The target is a MobA-like NTP transferase domain-containing protein from Pseudomonadota.

Target sequence: MTSAAMTSMMSRTAIILVASGLSRRFGRRDKLTANLAGRPLVEHAARAIATLNPLTRVAVCPSGSPAIGEQLIDRFVIAVNKKPKQGLGHSIALGAQIALQFKPDQIMVCMGDMPFIEPWLLEAIAARRANGDADIVHAGGPDRPHPPTIFGPACFEQLAALDGDDGAKALLKSNSLRVVAFSGPAPLLLDVDTRDDLELAHRQIDIRTRYAERREMPAALRVPVPGPRLAHETQIDPATGDPRVRSKALGAG

Starting nanobody, numbered sequentially along the chain: QVKLQQSGGGLVQPGGSLRLSCAASESLRRVYRAGWYRQAPGNQRELVATINREGGTNYADSVKGRFTISRDNAKNTVYLQMNNLEPGDTAVYYCNLFPNSVYTDNGFYWGQGTQVTVSS

A model of the two together, with the target as the first chain:
């Protein structure tokens, strides 16, 4: 699959970011607004999605926690959930009801508590479904479904009607739908449910930062480099204006 | 509730120009996407042009280079400038918008429609 073809499939994909959890307690912030490396937890998943150009970006946010919607409103249409206690299924259904108004060819569901999802993973899952005959592709292993999950048209009516705490579990276990596991890298699928999970997420970011720093050239030989994962673009040498050096010149800076 | 009031339209000869307007009762800063659609008799309603919050535009292939969507946030108005009109552009034109925040019983809000007729 070429890069242009992957971008084309994304332009027919609606992405739902579920940000309507029930983890708030007295004296504590909602987990989605908790700090992770200088940003609210939800912003990590949101930034990954915002680098993509899908048909639409829908964030399902609770009406009782406007701070979550405020983090997302510049890049997402906000589907306001007045009944967050009705569970994950209800949240997905609200997102699907909004997403379907844009007439997508497929719907991807992402969770706001998964800070390490990356744009390439989302694109790969979308391409895996679009290029095959699967009704559903999820990021987990064959015996352990895990979001992000992408759904084809056979699922749309049921997605928009989900309720309860189990999310799309019945769809994933259906005998009449073809469900395929993408088996994405486990570190990208880390979800944050507890303070211990948040601490693990902090350590994961620290490890990634140290790895990136060790790959940098010594300052005396270094050319300025864009942020990580910007390797695939045409680059211009700012000193010469010469365009031949593409993003593959990562070793120079 | 968002209300949309359309104006403009009418009868024009081929090669002529028209400008459609769509005044919104809500601030365009609270709009995720605005657009123009058209529907000729016997056809489904089709997308003509969209404009997002940042001013990014998208056009149907049949109108590229001839039509321009724009917005004026101070007047809460979305415009469609239609140049070099052809008989195939004859349709009822509808503006719509999608707000930044919605409930499921809300979604696209539609204007009342404006007839555009291109005939010699």

All structures here are predictions, and computation, not experiment, decides whether a substitution helps binding, harms it or leaves it alone.

## Mutant 1

What does Phe98Thr/Asn106Gly/Phe108Met do to the nanobody's CDR3 loop?

Result: The mutant is far less likely to bind, by the model, and cannot be placed reliably. In the starting design, Phe98 lies against the target's Val77, Ile98 and Phe102, and Phe108 against its Gln101 and Phe102, while Asn106 is peripheral. Removing both rings probably leaves this hydrophobic patch poorly covered.

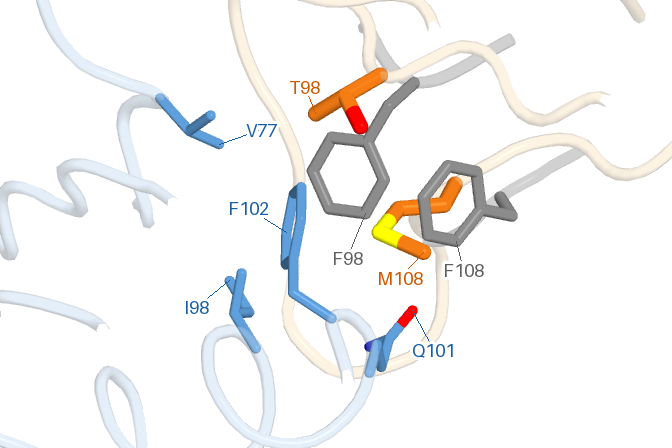
Phe98Thr and Phe108Met (old side chains gray, new orange) beside the target's Val77, Ile98, Gln101 and Phe102 (blue). Each close-up shows one of several predicted models, with close polar atoms joined by dashes; the text follows the consensus of the predictions, so the two can differ.

## Mutant 2

How does Val102Ile/Tyr103Phe, also in CDR3, compare?

Result: A much weaker binder is expected, with no dependable pose. Val102 makes backbone hydrogen bonds with the target's strand at Ile78 and Val80, and Tyr103 rests on target Val80 and Lys82. These contacts do not explain why such conservative substitutions cost so much.

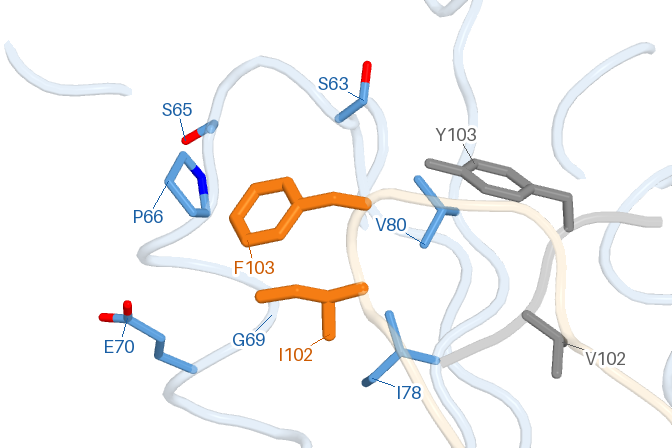
Val102Ile and Tyr103Phe, overlaid on the earlier pose, near target Pro66, Ile78 and Val80.

## Mutant 3

What about Phe98Thr/Phe108Asp?

Result: It is inferior by the score, and its position is uncertain. Both rings are gone again, and a charged group would probably be a poor neighbor for the target's Phe102. The starting design remains the parent sequence.

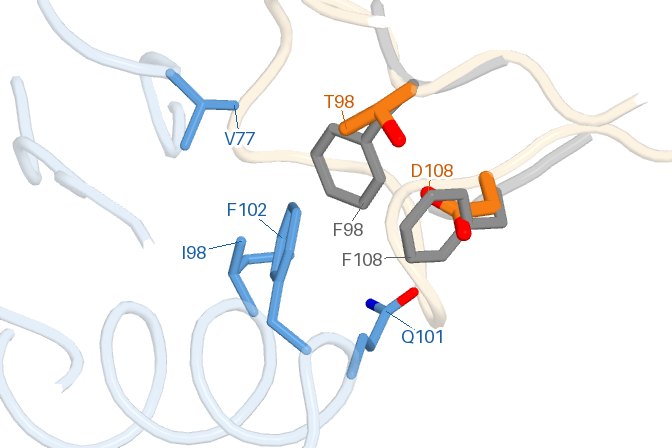
Phe98Thr and Phe108Asp, overlaid on the earlier pose, with target Val77, Ile98, Gln101 and Phe102.

## Mutant 4

What follows from Arg53Met/Ser101Met, in CDR2 and CDR3?

Result: This is expected to be a stronger binder, and it becomes the parent sequence. Arg53 formed a salt bridge with target Asp74 and a hydrogen bond to the backbone of target Ile73; Met53 merely leans on Asp74. Where Ser101 only grazed the target, Met101 settles against its Ile73 and Ile78. In this pose, the added nonpolar contact may outweigh the lost bonds.

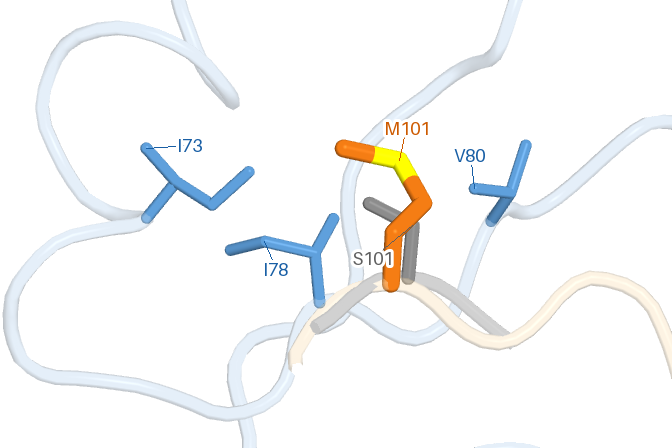
Ser101Met beside target Ile73, Ile78 and Val80.

## Mutant 5

How does the new parent sequence take Val102Ile/Phe108Ala?

Result: By the model, binding is far less likely, and no clear pose emerges. Isoleucine can in principle keep valine's backbone bonds, but alanine cannot replace a ring lying on target Gln101 and Phe102, so position 108 is the likelier cause.

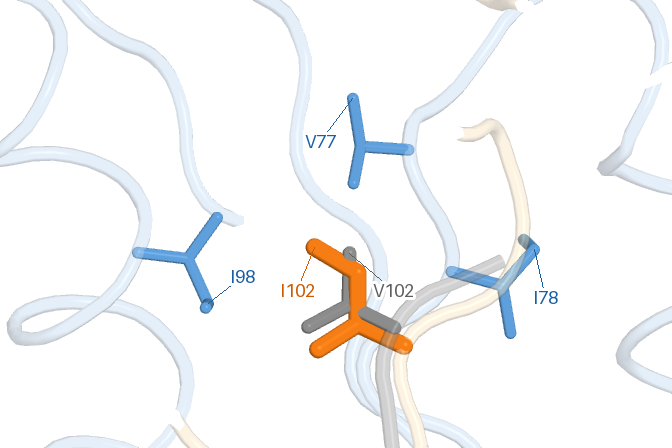
Val102Ile with target Val77, Ile78 and Ile98.

## Mutant 6

What happens with Ala34Met/Met53Lys/Met101Ser, one substitution in each CDR?

Result: The mutant is inferior by the score and has no trustworthy pose. It gives up the methionines touching target Asp74, Ile73 and Ile78. Ala34 had no lasting target contact, so extra bulk there might disturb the nanobody itself. These effects cannot be separated.

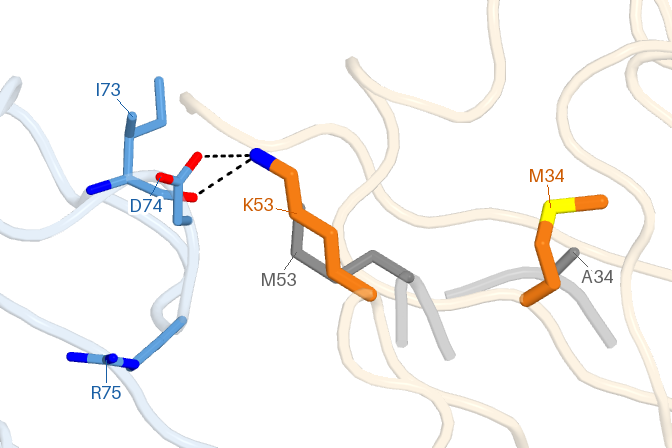
Met53Lys and Ala34Met, shown with target Ile73, Asp74 and Arg75.

## Mutant 7

And Arg29Ser/Met101Ser, in CDR1 and CDR3?

Result: Much weaker binding is expected, and the placement is unreliable. Arg29 makes no consistent target contact, so this particular parent sequence may depend on Met101 covering target Ile73 and Ile78.

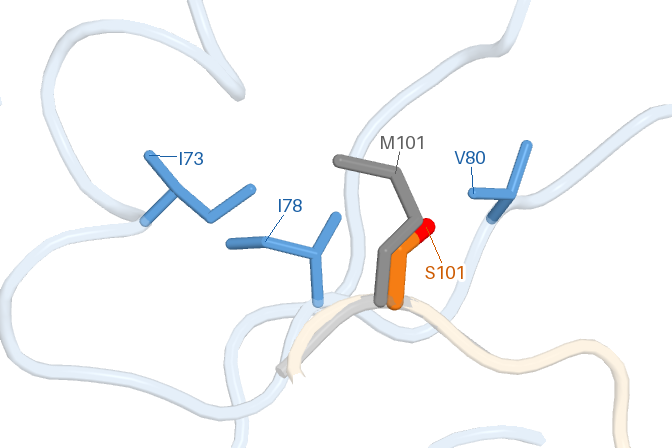
Met101Ser near target Ile73, Ile78 and Val80.

## Mutant 8

What is the effect of Phe98Val/Asn106Ser in CDR3?

Result: It is less likely to bind, by the model. Phe98 spanned target Val77, Ile98, Gln101 and Phe102, whereas Val98 reaches only Phe102, and Ser106 loses a faint contact with Gln101. The nanobody shifts, gaining some CDR3 packing but losing hydrogen bonds to target Thr56 and Gln101. Valine seems too small for this patch.

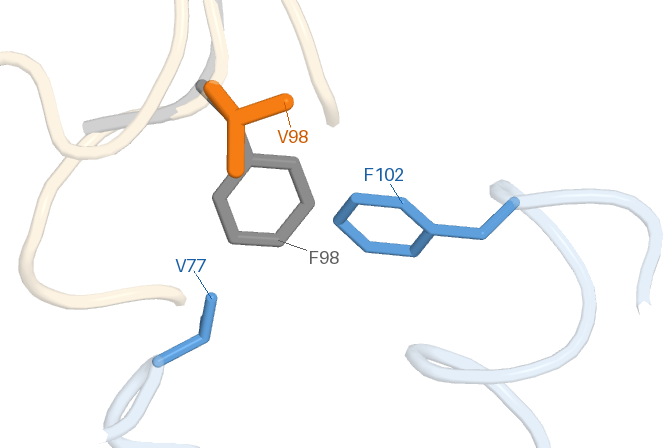
Phe98Val, with the old binder overlaid on the new pose, beside target Val77 and Phe102.

## Mutant 9

Where does Arg33Gln/Val102Ile/Asn106Gly, in CDR1 and CDR3, lead?

Result: Superior by the score, it becomes the parent sequence. Gln33 still rests on target Phe102, and Ile102 keeps valine's contacts. Gly106 takes over from Gly107 a backbone hydrogen bond to target Gln101, and Tyr32 adds packing on target Thr56. Glycine's flexibility or the removal of a charge may help, though neither is tested alone. Val102Ile, present in mutants 2 and 5, is evidently acceptable in this company.

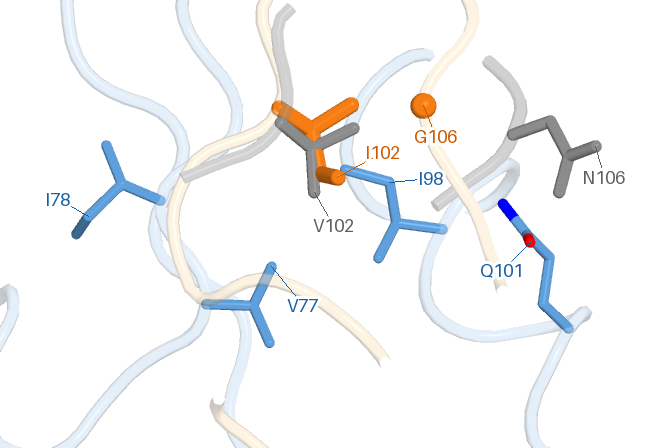
Val102Ile and Asn106Gly with target Val77, Ile78, Ile98 and Gln101.

## Mutant 10

What does Arg29Ser/Met101Ser do on this parent sequence?

Result: A stronger binder is expected, and both substitutions are kept. Ser29 stays clear of the target, and Ser101 only brushes target Ile73, Ile78 and Val80, where methionine was packed. The pose moves, however: Tyr32 loses its hydrogen bonds to target Thr56 and Arg57, Gln33 bonds to target Thr56 and the Leu55 backbone, and the nanobody's Thr57 bonds to target Asn53. Mutant 7 lacked Gln33, which may partly explain its opposite outcome.

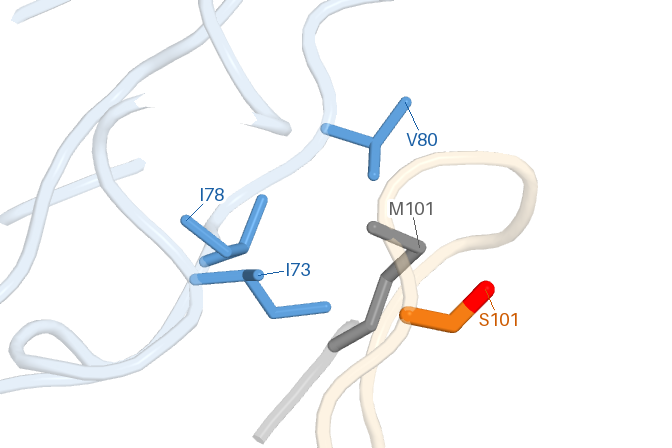
Met101Ser beside target Ile73, Ile78 and Val80.

## Mutant 11

How does Met53Lys/Pro99Val, in CDR2 and CDR3, fare?

Result: The model makes it more likely to bind, so it is the next parent sequence. Met53 had drifted almost out of reach of target Asp74, while Lys53 forms a salt bridge with it. Neither proline nor valine at 99 holds a target contact, but framework Tyr37 and Leu47 now reach target Gln101 and Lys103. The charge pair plausibly helps in this pose, although mutant 6 shows that lysine is no guarantee.

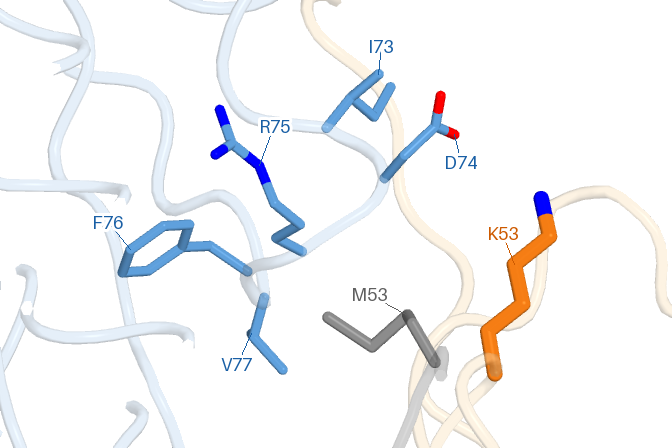
Met53Lys with target Asp74 and neighboring Ile73, Arg75, Phe76 and Val77.

## Mutant 12

What comes of Asn58Tyr/Asn100Met, in the same two loops?

Result: It is far inferior by the score, with no convincing pose. Asn58 hydrogen-bonds to the target backbone at Pro54, and Asn100 at Ile73, Phe76 and Ile78. Neither bulky replacement has asparagine's small side-chain amide, so these close polar fits are probably lost.

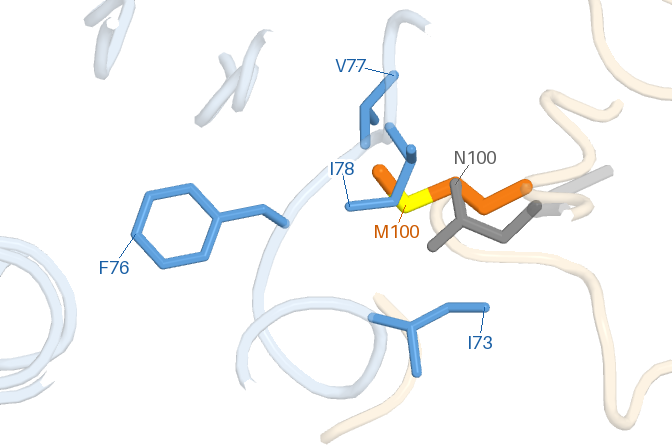
Asn100Met, overlaid on the earlier pose, with target Ile73, Phe76, Val77 and Ile78.

## Mutant 13

What does Tyr32Arg/Gln33Asp do in CDR1?

Result: The mutant is expected to be a weaker binder. Tyr32 hydrogen-bonded to target Arg57; Arg32 keeps much of the packing but brings a positive charge close to that arginine, probably causing repulsion. Asp33 retains the bond to target Thr56 but loses the one to the Leu55 backbone, perhaps because a carboxylate cannot donate a hydrogen bond. Lys53's salt bridge also disappears.

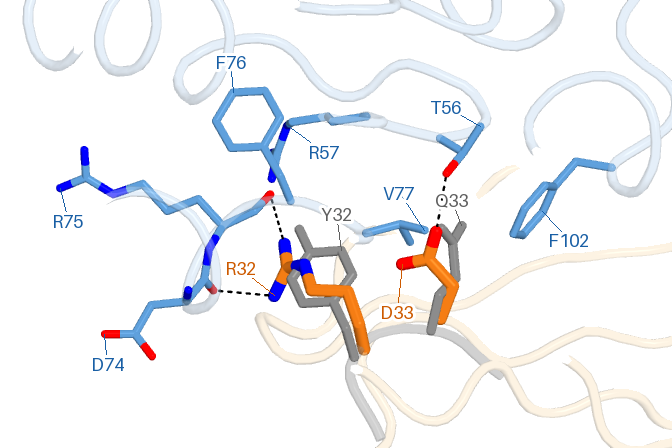
Tyr32Arg and Gln33Asp with target Thr56, Arg57, Asp74 to Val77, and Phe102.

## Mutant 14

And Gln33Asp/Ile102Trp, in CDR1 and CDR3?

Result: Binding is far less likely, by the model. Asp33 again misses the target's Leu55 backbone. Ile102 now sits on a target helix at Pro66, Gly69 and Glu70, and Trp102 trades Glu70 for Ile73. Ser101 gains hydrogen bonds, but Asn100 loses its bond to target Ile73 and Thr104 leaves target Lys82, suggesting that the large ring displaces the loop.

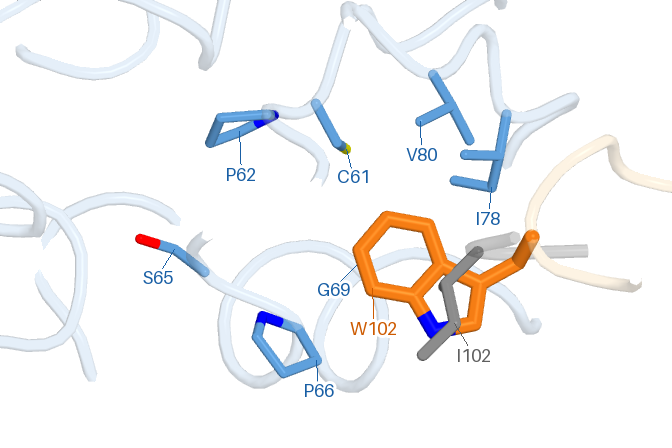
Ile102Trp near target Pro66, Gly69, Ile78 and Val80.

## What the target wants

The best design is mutant 11, which carries Arg29Ser/Arg33Gln/Arg53Lys/Pro99Val/Val102Ile/Asn106Gly and is expected to bind far more strongly than the starting nanobody.

Final sequence: QVKLQQSGGGLVQPGGSLRLSCAASESLSRVYQAGWYRQAPGNQRELVATINKEGGTNYADSVKGRFTISRDNAKNTVYLQMNNLEPGDTAVYYCNLFVNSIYTDGGFYWGQGTQVTVSS

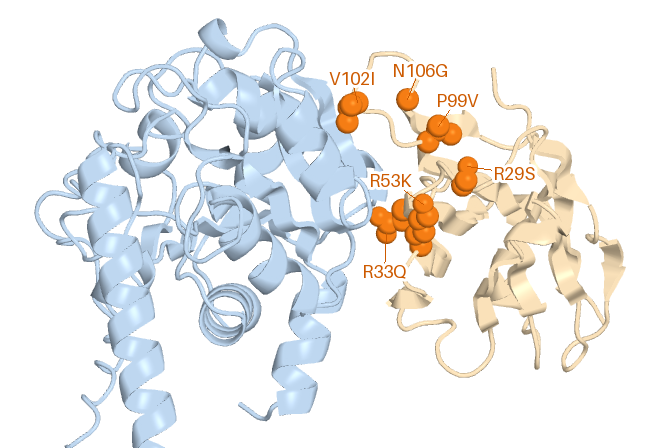
The final complex, with the target pale blue, the nanobody pale orange and substituted side chains as orange spheres.

The predictions favor phenylalanines at nanobody positions 98 and 108, covering the target's hydrophobic patch of Val77, Ile98 and Phe102. Around it they favor neutral hydrogen-bonding side chains: Tyr32 for target Arg57, and Gln33, Asn58 and Asn100 for exposed target backbone. In the final pose, Lys53 and Glu54 pair with target Asp74 and Arg57, and a medium-sized aliphatic residue at 102 suits the helix. The preferences at 53 and 101 appear to depend on the rest of the sequence.

The predictions discourage smaller residues at 98 and 108, a positive charge at 32, aspartate at 33, bulky replacements for Asn58 and Asn100, and tryptophan at 102, though each was tested only alongside other substitutions.